Designing a minibinder against a YCII-related domain

The binder covers a mostly helical face of its target, a YCII-related domain-containing protein from Bacillota, and reaches neighbouring strands and loops. All structures and binding effects here come from computation and are not experimental observations.

Target sequence: MSENNSTPSGKMHFMLWSTPARATFRQDMTEEERNIMTQHVAYWTDKQTQGIALVFGPVLKNPAAPNGLGIVEAENEAQVSKWIAEDPAVIGGVMTTEFYPMLATLPKSYPRS

Starting binder, 74 residues: SRRLADFFPEIIKILRSGDPNAVEKLSKLLKGFDLYTVRRFARFTLFLYPNDPQVRAVLRELIRKVEEEIRREQ

The binder meets this surface mainly through helices 1 and 3 and nearby loops. Every replacement is made in the binder, on the running best, which at first is the starting sequence.

1. Problem: What is the verdict on R40->N, in helix 3? Solution: Neutral, by prediction. Binder R40 hydrogen-bonds to target Q48 and the backbone of target S113. The shorter asparagine keeps only the Q48 bond, and binder L48 loses touch with target M29. Arginine's reach and charge appear dispensable, but with no gain the running best stands.

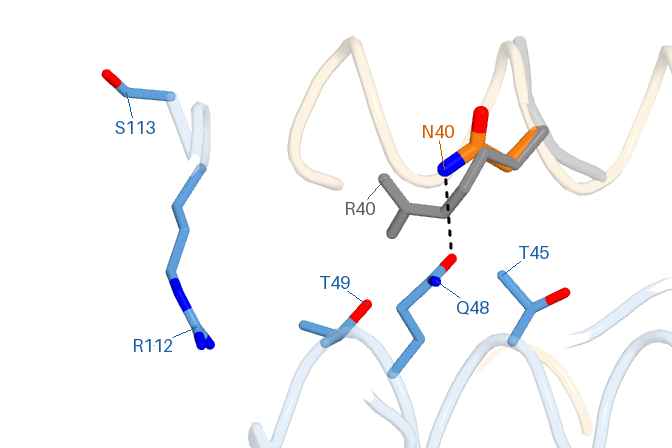
R40->N near target Q48 and S113, with the old side chain gray, the new one orange and target residues blue, as in all close-ups. Here and below, any dashes link polar atoms that lie close in one sampled model; the text goes by what most predictions agree on, which may be fewer bonds.

2. Problem: Is complex formation favoured or disfavoured by F47->W, in helix 3? Solution: Neither, in the model. Like phenylalanine, tryptophan lies against target R26, P58, L60 and P66 and makes a backbone hydrogen bond to R26. Binder L48 again leaves target M29. The larger ring finds no new partner, which may explain the tie, and F47 stays.

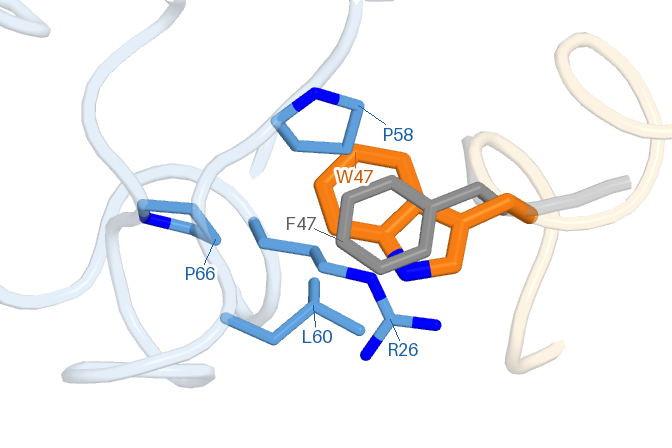
F47->W among target R26, P58, L60 and P66.

3. Problem: If L4->H/P50->D, in helix 1 and the loop after helix 3, were the only difference from the running best, would binding remain the same? Solution: No, it is predicted to decrease. Binder L4 rests on target T45 and bonds through its backbone to target D46, while binder P50 touches target R26. The new design cannot be placed reliably on the target, so its contacts offer no explanation and neither replacement can be singled out. Both are dropped.

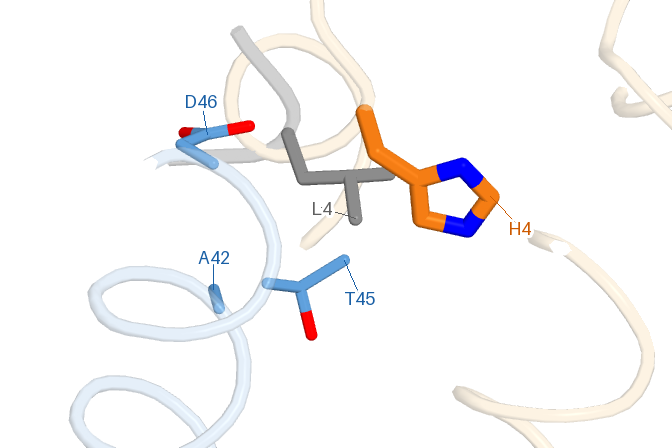
L4->H beside target A42, T45 and D46.

4. Problem: What is the verdict on Y49->W/P50->E, at the end of helix 3 and in the following loop? Solution: Strongly beneficial, by prediction. Tryptophan keeps tyrosine's packing on target R34 and adds a hydrogen bond to target T38, for which its ring NH is a natural donor. Where proline merely touched target R26, glutamate forms a salt bridge. These gains plausibly outweigh the lost contacts with target N35, T49 and M29, though the credit cannot be divided. This design becomes the running best.

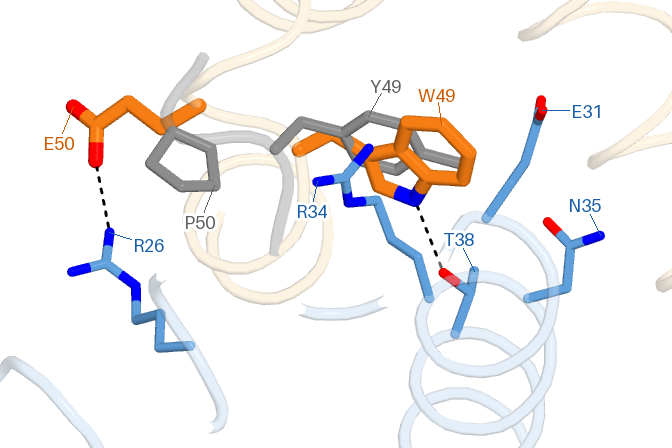
Y49->W/P50->E with target R26, R34 and T38.

5. Problem: Is complex formation favoured or disfavoured by R3->K/L4->M, where helix 1 begins? Solution: Neither; computed binding is about the same. Lysine touches target D46 as arginine did. Methionine keeps leucine's packing on target A42 and backbone bond to D46 but gives up target T45, and binder R40 loses its bond to target Q48. Preserving charge at one position and nonpolar character at the other seems sufficient. The running best is unchanged.

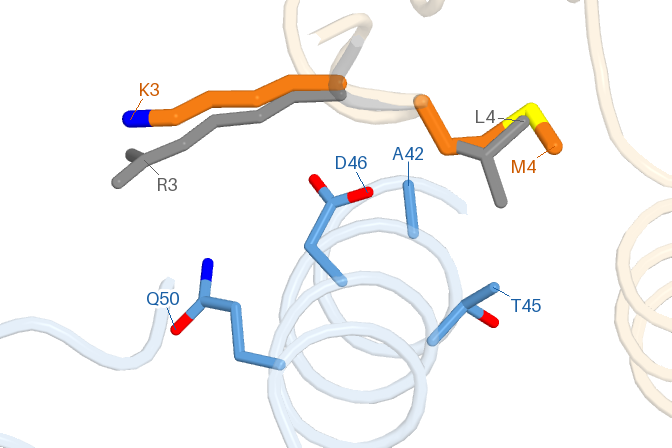
R3->K/L4->M near target A42, T45 and D46.

6. Problem: If T37->Q/L48->E, both in helix 3, were the only difference, would binding remain the same? Solution: No, it is predicted to fall sharply. Binder T37 only grazes target T45 and T49, whereas glutamine packs against T49 and hydrogen-bonds to target D46. Glutamate retains leucine's backbone bond to target R34 and contact with target M37, but loses target T38. Binder L4 also leaves target A42. A charge against methionine may be costly, yet either replacement could be responsible, and neither is kept.

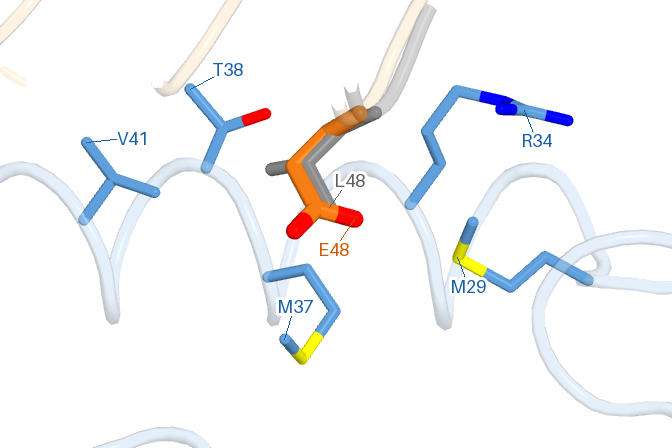
L48->E near target R34, M37 and T38.

7. Problem: What is the verdict on L48->Q/E50->D, in helix 3 and the following loop? Solution: Detrimental, in the model. Glutamine touches target M37 and V41 but loses leucine's packing on target T38 and backbone bond to target R34. Aspartate preserves the salt bridge to target R26. Elsewhere, contacts with target R112 and S113 appear and the bond to target Q48 goes. A polar side chain at binder position 48 is again a suspect, though the shorter acid may contribute. The pair is discarded.

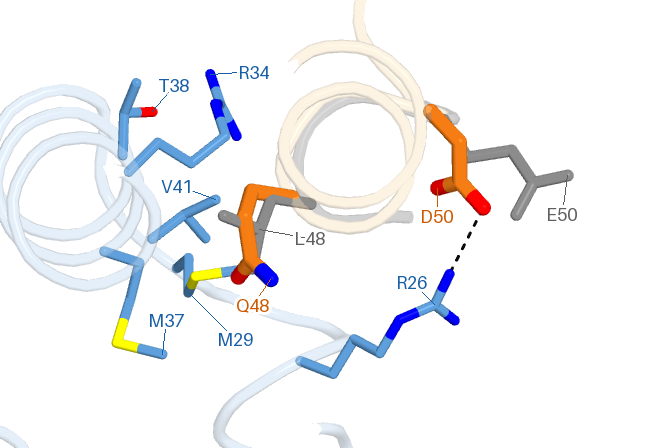
L48->Q/E50->D with target R26, M37, T38 and V41.

8. Problem: Is complex formation favoured or disfavoured by D34->H, in the loop before helix 3? Solution: Neither, by prediction. Binder D34 has no persistent partner in the running best, and histidine only brushes target R112. With so little engaged either way, the tie is unsurprising. D34 remains.

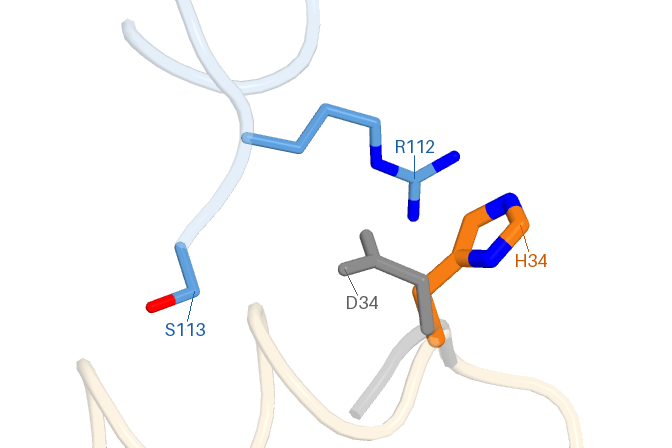
D34->H near target R112 and S113.

9. Problem: If L4->K/F8->H, both in helix 1, were the only difference, would binding remain the same? Solution: No, the model expects a large decrease. Binder L4 covers target A42 and T45 and bonds to target D46, but lysine scarcely reaches D46. Binder F8 lies on target N35, T38 and Q39, while histidine holds no lasting contact. Binder F7 picks up target A42, apparently too little compensation. Helix 1 probably needs nonpolar anchoring, although the pair cannot show which loss matters more. Both are dropped.

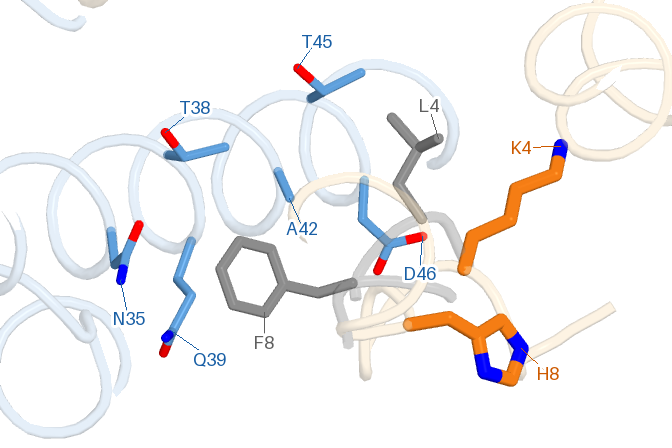
L4->K/F8->H facing target N35, T38, Q39, A42, T45 and D46.

10. Problem: What is the verdict on T37->L, in helix 3? Solution: Strongly detrimental, by prediction. Threonine grazes target T45 and T49, while leucine packs against T45. Binder D34, Y36 and R39 even gain contacts with target R112 or S113, so the contacts do not explain the loss. Since glutamine here was also part of a much poorer design, the position may have little room for a longer side chain. T37 stays.

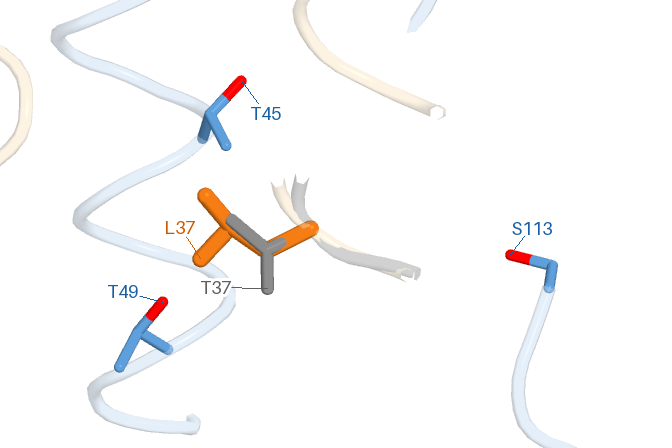
T37->L beside target T45 and T49.

11. Problem: Is complex formation favoured or disfavoured by F44->L, in helix 3? Solution: Favoured, in the model. Leucine keeps phenylalanine's contacts with target V41, F56 and P58, giving up G57. Binder T37 regains a hydrogen bond to target T49, and binder D34 and Y36 engage target R112, while the bond to target Q48 is lost. A smaller hydrophobic side chain may let the helix settle more comfortably on this nonpolar patch. L44 joins the running best.

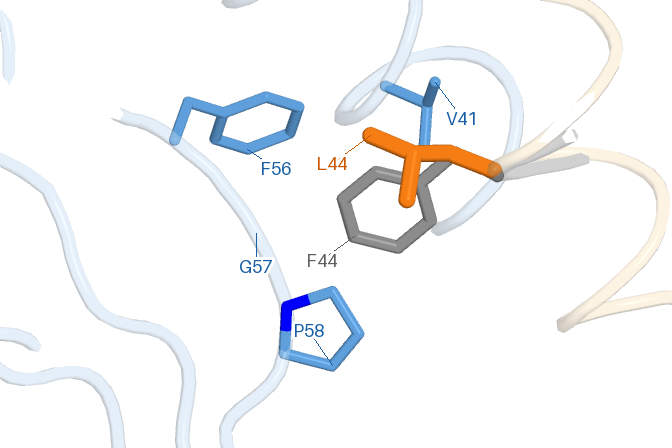
F44->L against target V41, F56, G57 and P58.

12. Problem: If R40->Y, in helix 3, were the only difference, would binding remain the same? Solution: No, it is expected to decrease. Arginine now only skims target Q48, T49 and S113. Tyrosine packs against Q48, but binder I12 leaves target N35 and binder R39 loses its bond to target S113. Asparagine was tolerated here, so a bulky, rigid ring is a likelier cause than the missing charge. R40 is retained.

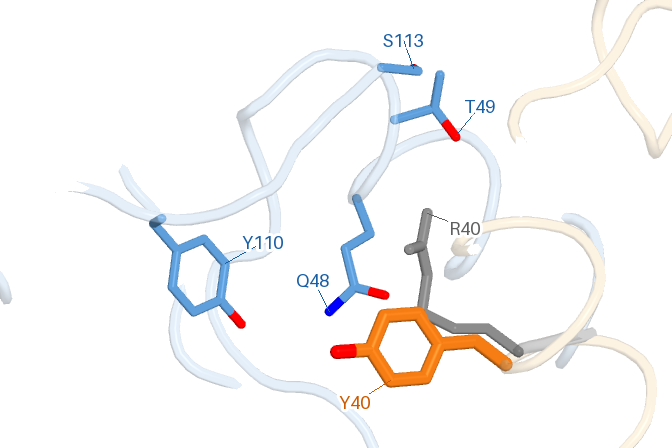
R40->Y near target Q48, T49 and S113.

13. Problem: What is the verdict on R39->K, in helix 3? Solution: Neutral, as computed. Arginine hydrogen-bonds to the backbone of target S113, whereas lysine finds no regular partner. A bond to the very end of the target chain, which may be mobile, seems worth little. The running best stands.

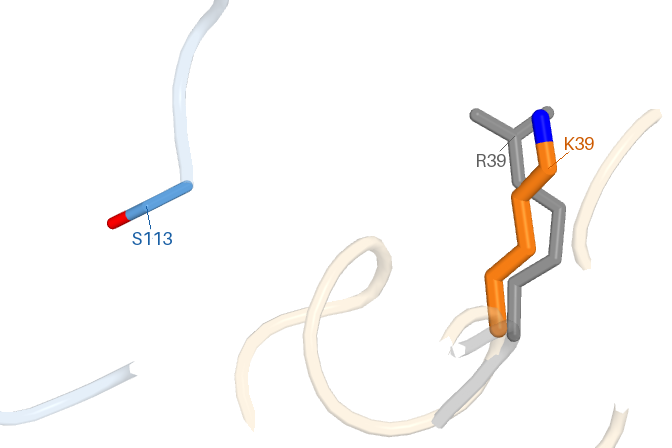
R39->K near target S113.

14. Problem: Is complex formation favoured or disfavoured by F8->M, in helix 1? Solution: Favoured, by prediction. Phenylalanine lies on target T38 and Q39. Methionine keeps both and also reaches target A42, while binder R3 loosens from target D46. A flexible, nonpolar chain can plausibly follow the target helix more closely than a flat ring, whereas the more polar histidine held no lasting contact here. M8 is carried forward.

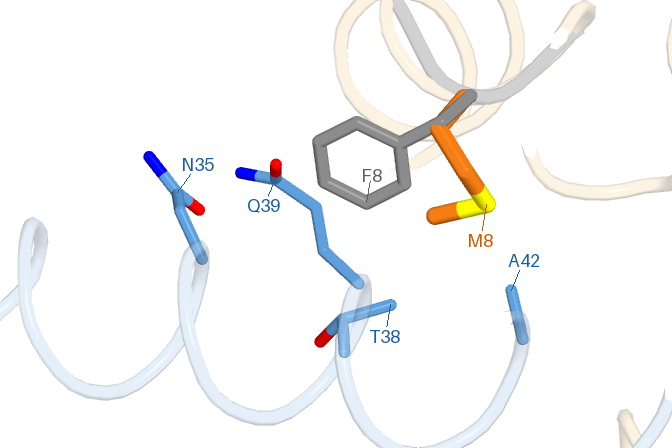
F8->M against target T38, Q39 and A42.

15. Problem: If R3->P, in the loop before helix 1, were the only difference, would binding remain the same? Solution: Yes, the prediction is about level. Arginine only grazes target D46 and Q50, and proline rests against D46. Despite the nearby acid, a positive charge seems unnecessary here. The replacement is not adopted.

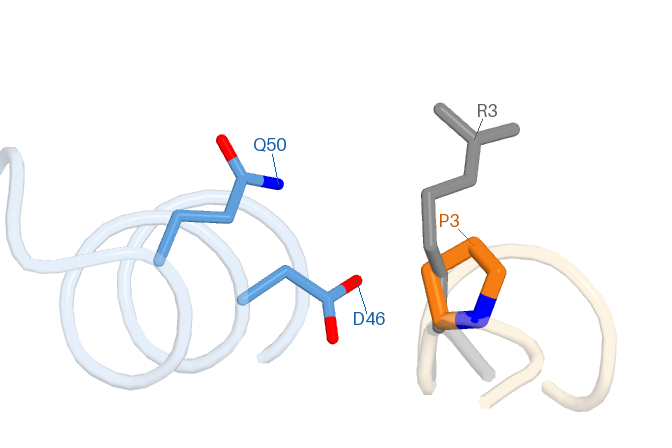
R3->P near target D46 and Q50.

16. Problem: What is the verdict on R64->A, in helix 4? Solution: Neutral, in the model. Neither side chain makes sustained contact with the target, and alanine suits a helix, so little change is to be expected. The running best keeps R64.

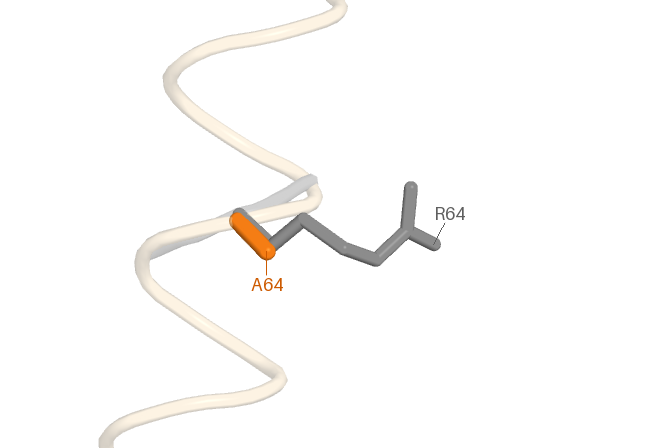
R64->A, with no target residue close enough to be drawn.

17. Problem: Is complex formation favoured or disfavoured by R16->K, in helix 1? Solution: Neither, by prediction. Both residues pack against target E31 and form a salt bridge with it. Lysine adds a hydrogen bond to target N35 without evident benefit. Either long, positive side chain appears to serve, and R16 stays.

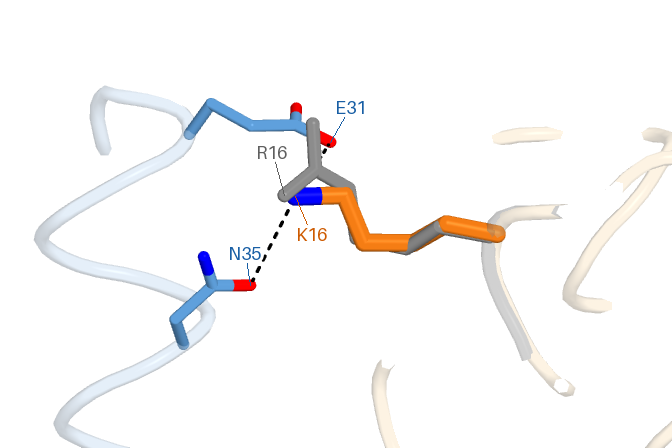
R16->K beside target E31 and N35.

18. Problem: If R3->P/R40->N, before helix 1 and within helix 3, were the only difference, would binding remain the same? Solution: Yes, modelled binding hardly moves. Proline rests on target D46, which arginine only grazed, and asparagine preserves the hydrogen bond to target Q48. Binder D34 and Y36 lose their contacts with target R112 and S113, again suggesting that this tail contributes little. The running best is unchanged.

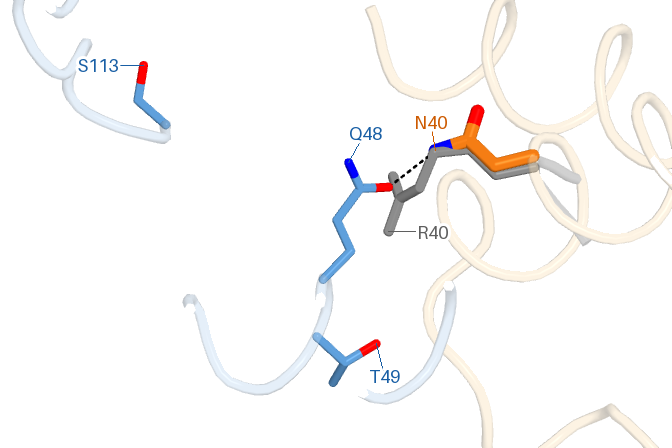
R40->N near target Q48, T49 and S113.

The best overall is design 14, which carries F8->M/F44->L/Y49->W/P50->E. It is predicted to bind far better than the starting sequence, with a confidently modelled interface.

Final binder: SRRLADFMPEIIKILRSGDPNAVEKLSKLLKGFDLYTVRRFARLTLFLWENDPQVRAVLRELIRKVEEEIRREQ

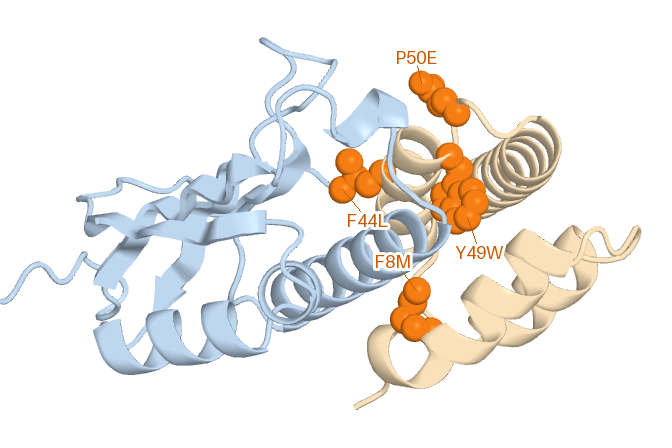
The final complex, with the target pale blue, the binder pale orange and the side chains that differ from the start as orange spheres.

What does this target want? The predictions favour nonpolar side chains along its helix: leucine or methionine at binder position 4 over target A42, methionine at 8 over target T38, Q39 and A42, and leucine at 48 against target M37 and T38. Binder F41 also packs here but is never varied. At 44, leucine is preferred to phenylalanine against target V41, F56 and P58, while either tested aromatic at 47 suits target P58, L60 and P66.

Around this core, the largest predicted gain comes jointly from binder W49, meeting target R34 and T38, and binder E50, pairing with target R26. Arginine or lysine at binder position 16 complements target E31, and a small threonine at 37 suits target T49.

The predictions argue against leucine at binder position 37, tyrosine at 40, and polar or charged residues at 4, 8 and 48, although these last are tested only in pairs. Binder positions 3, 34, 39 and 64 tolerate the replacements tried, and extra contacts with target R112 and S113 are no reliable sign of stronger predicted binding.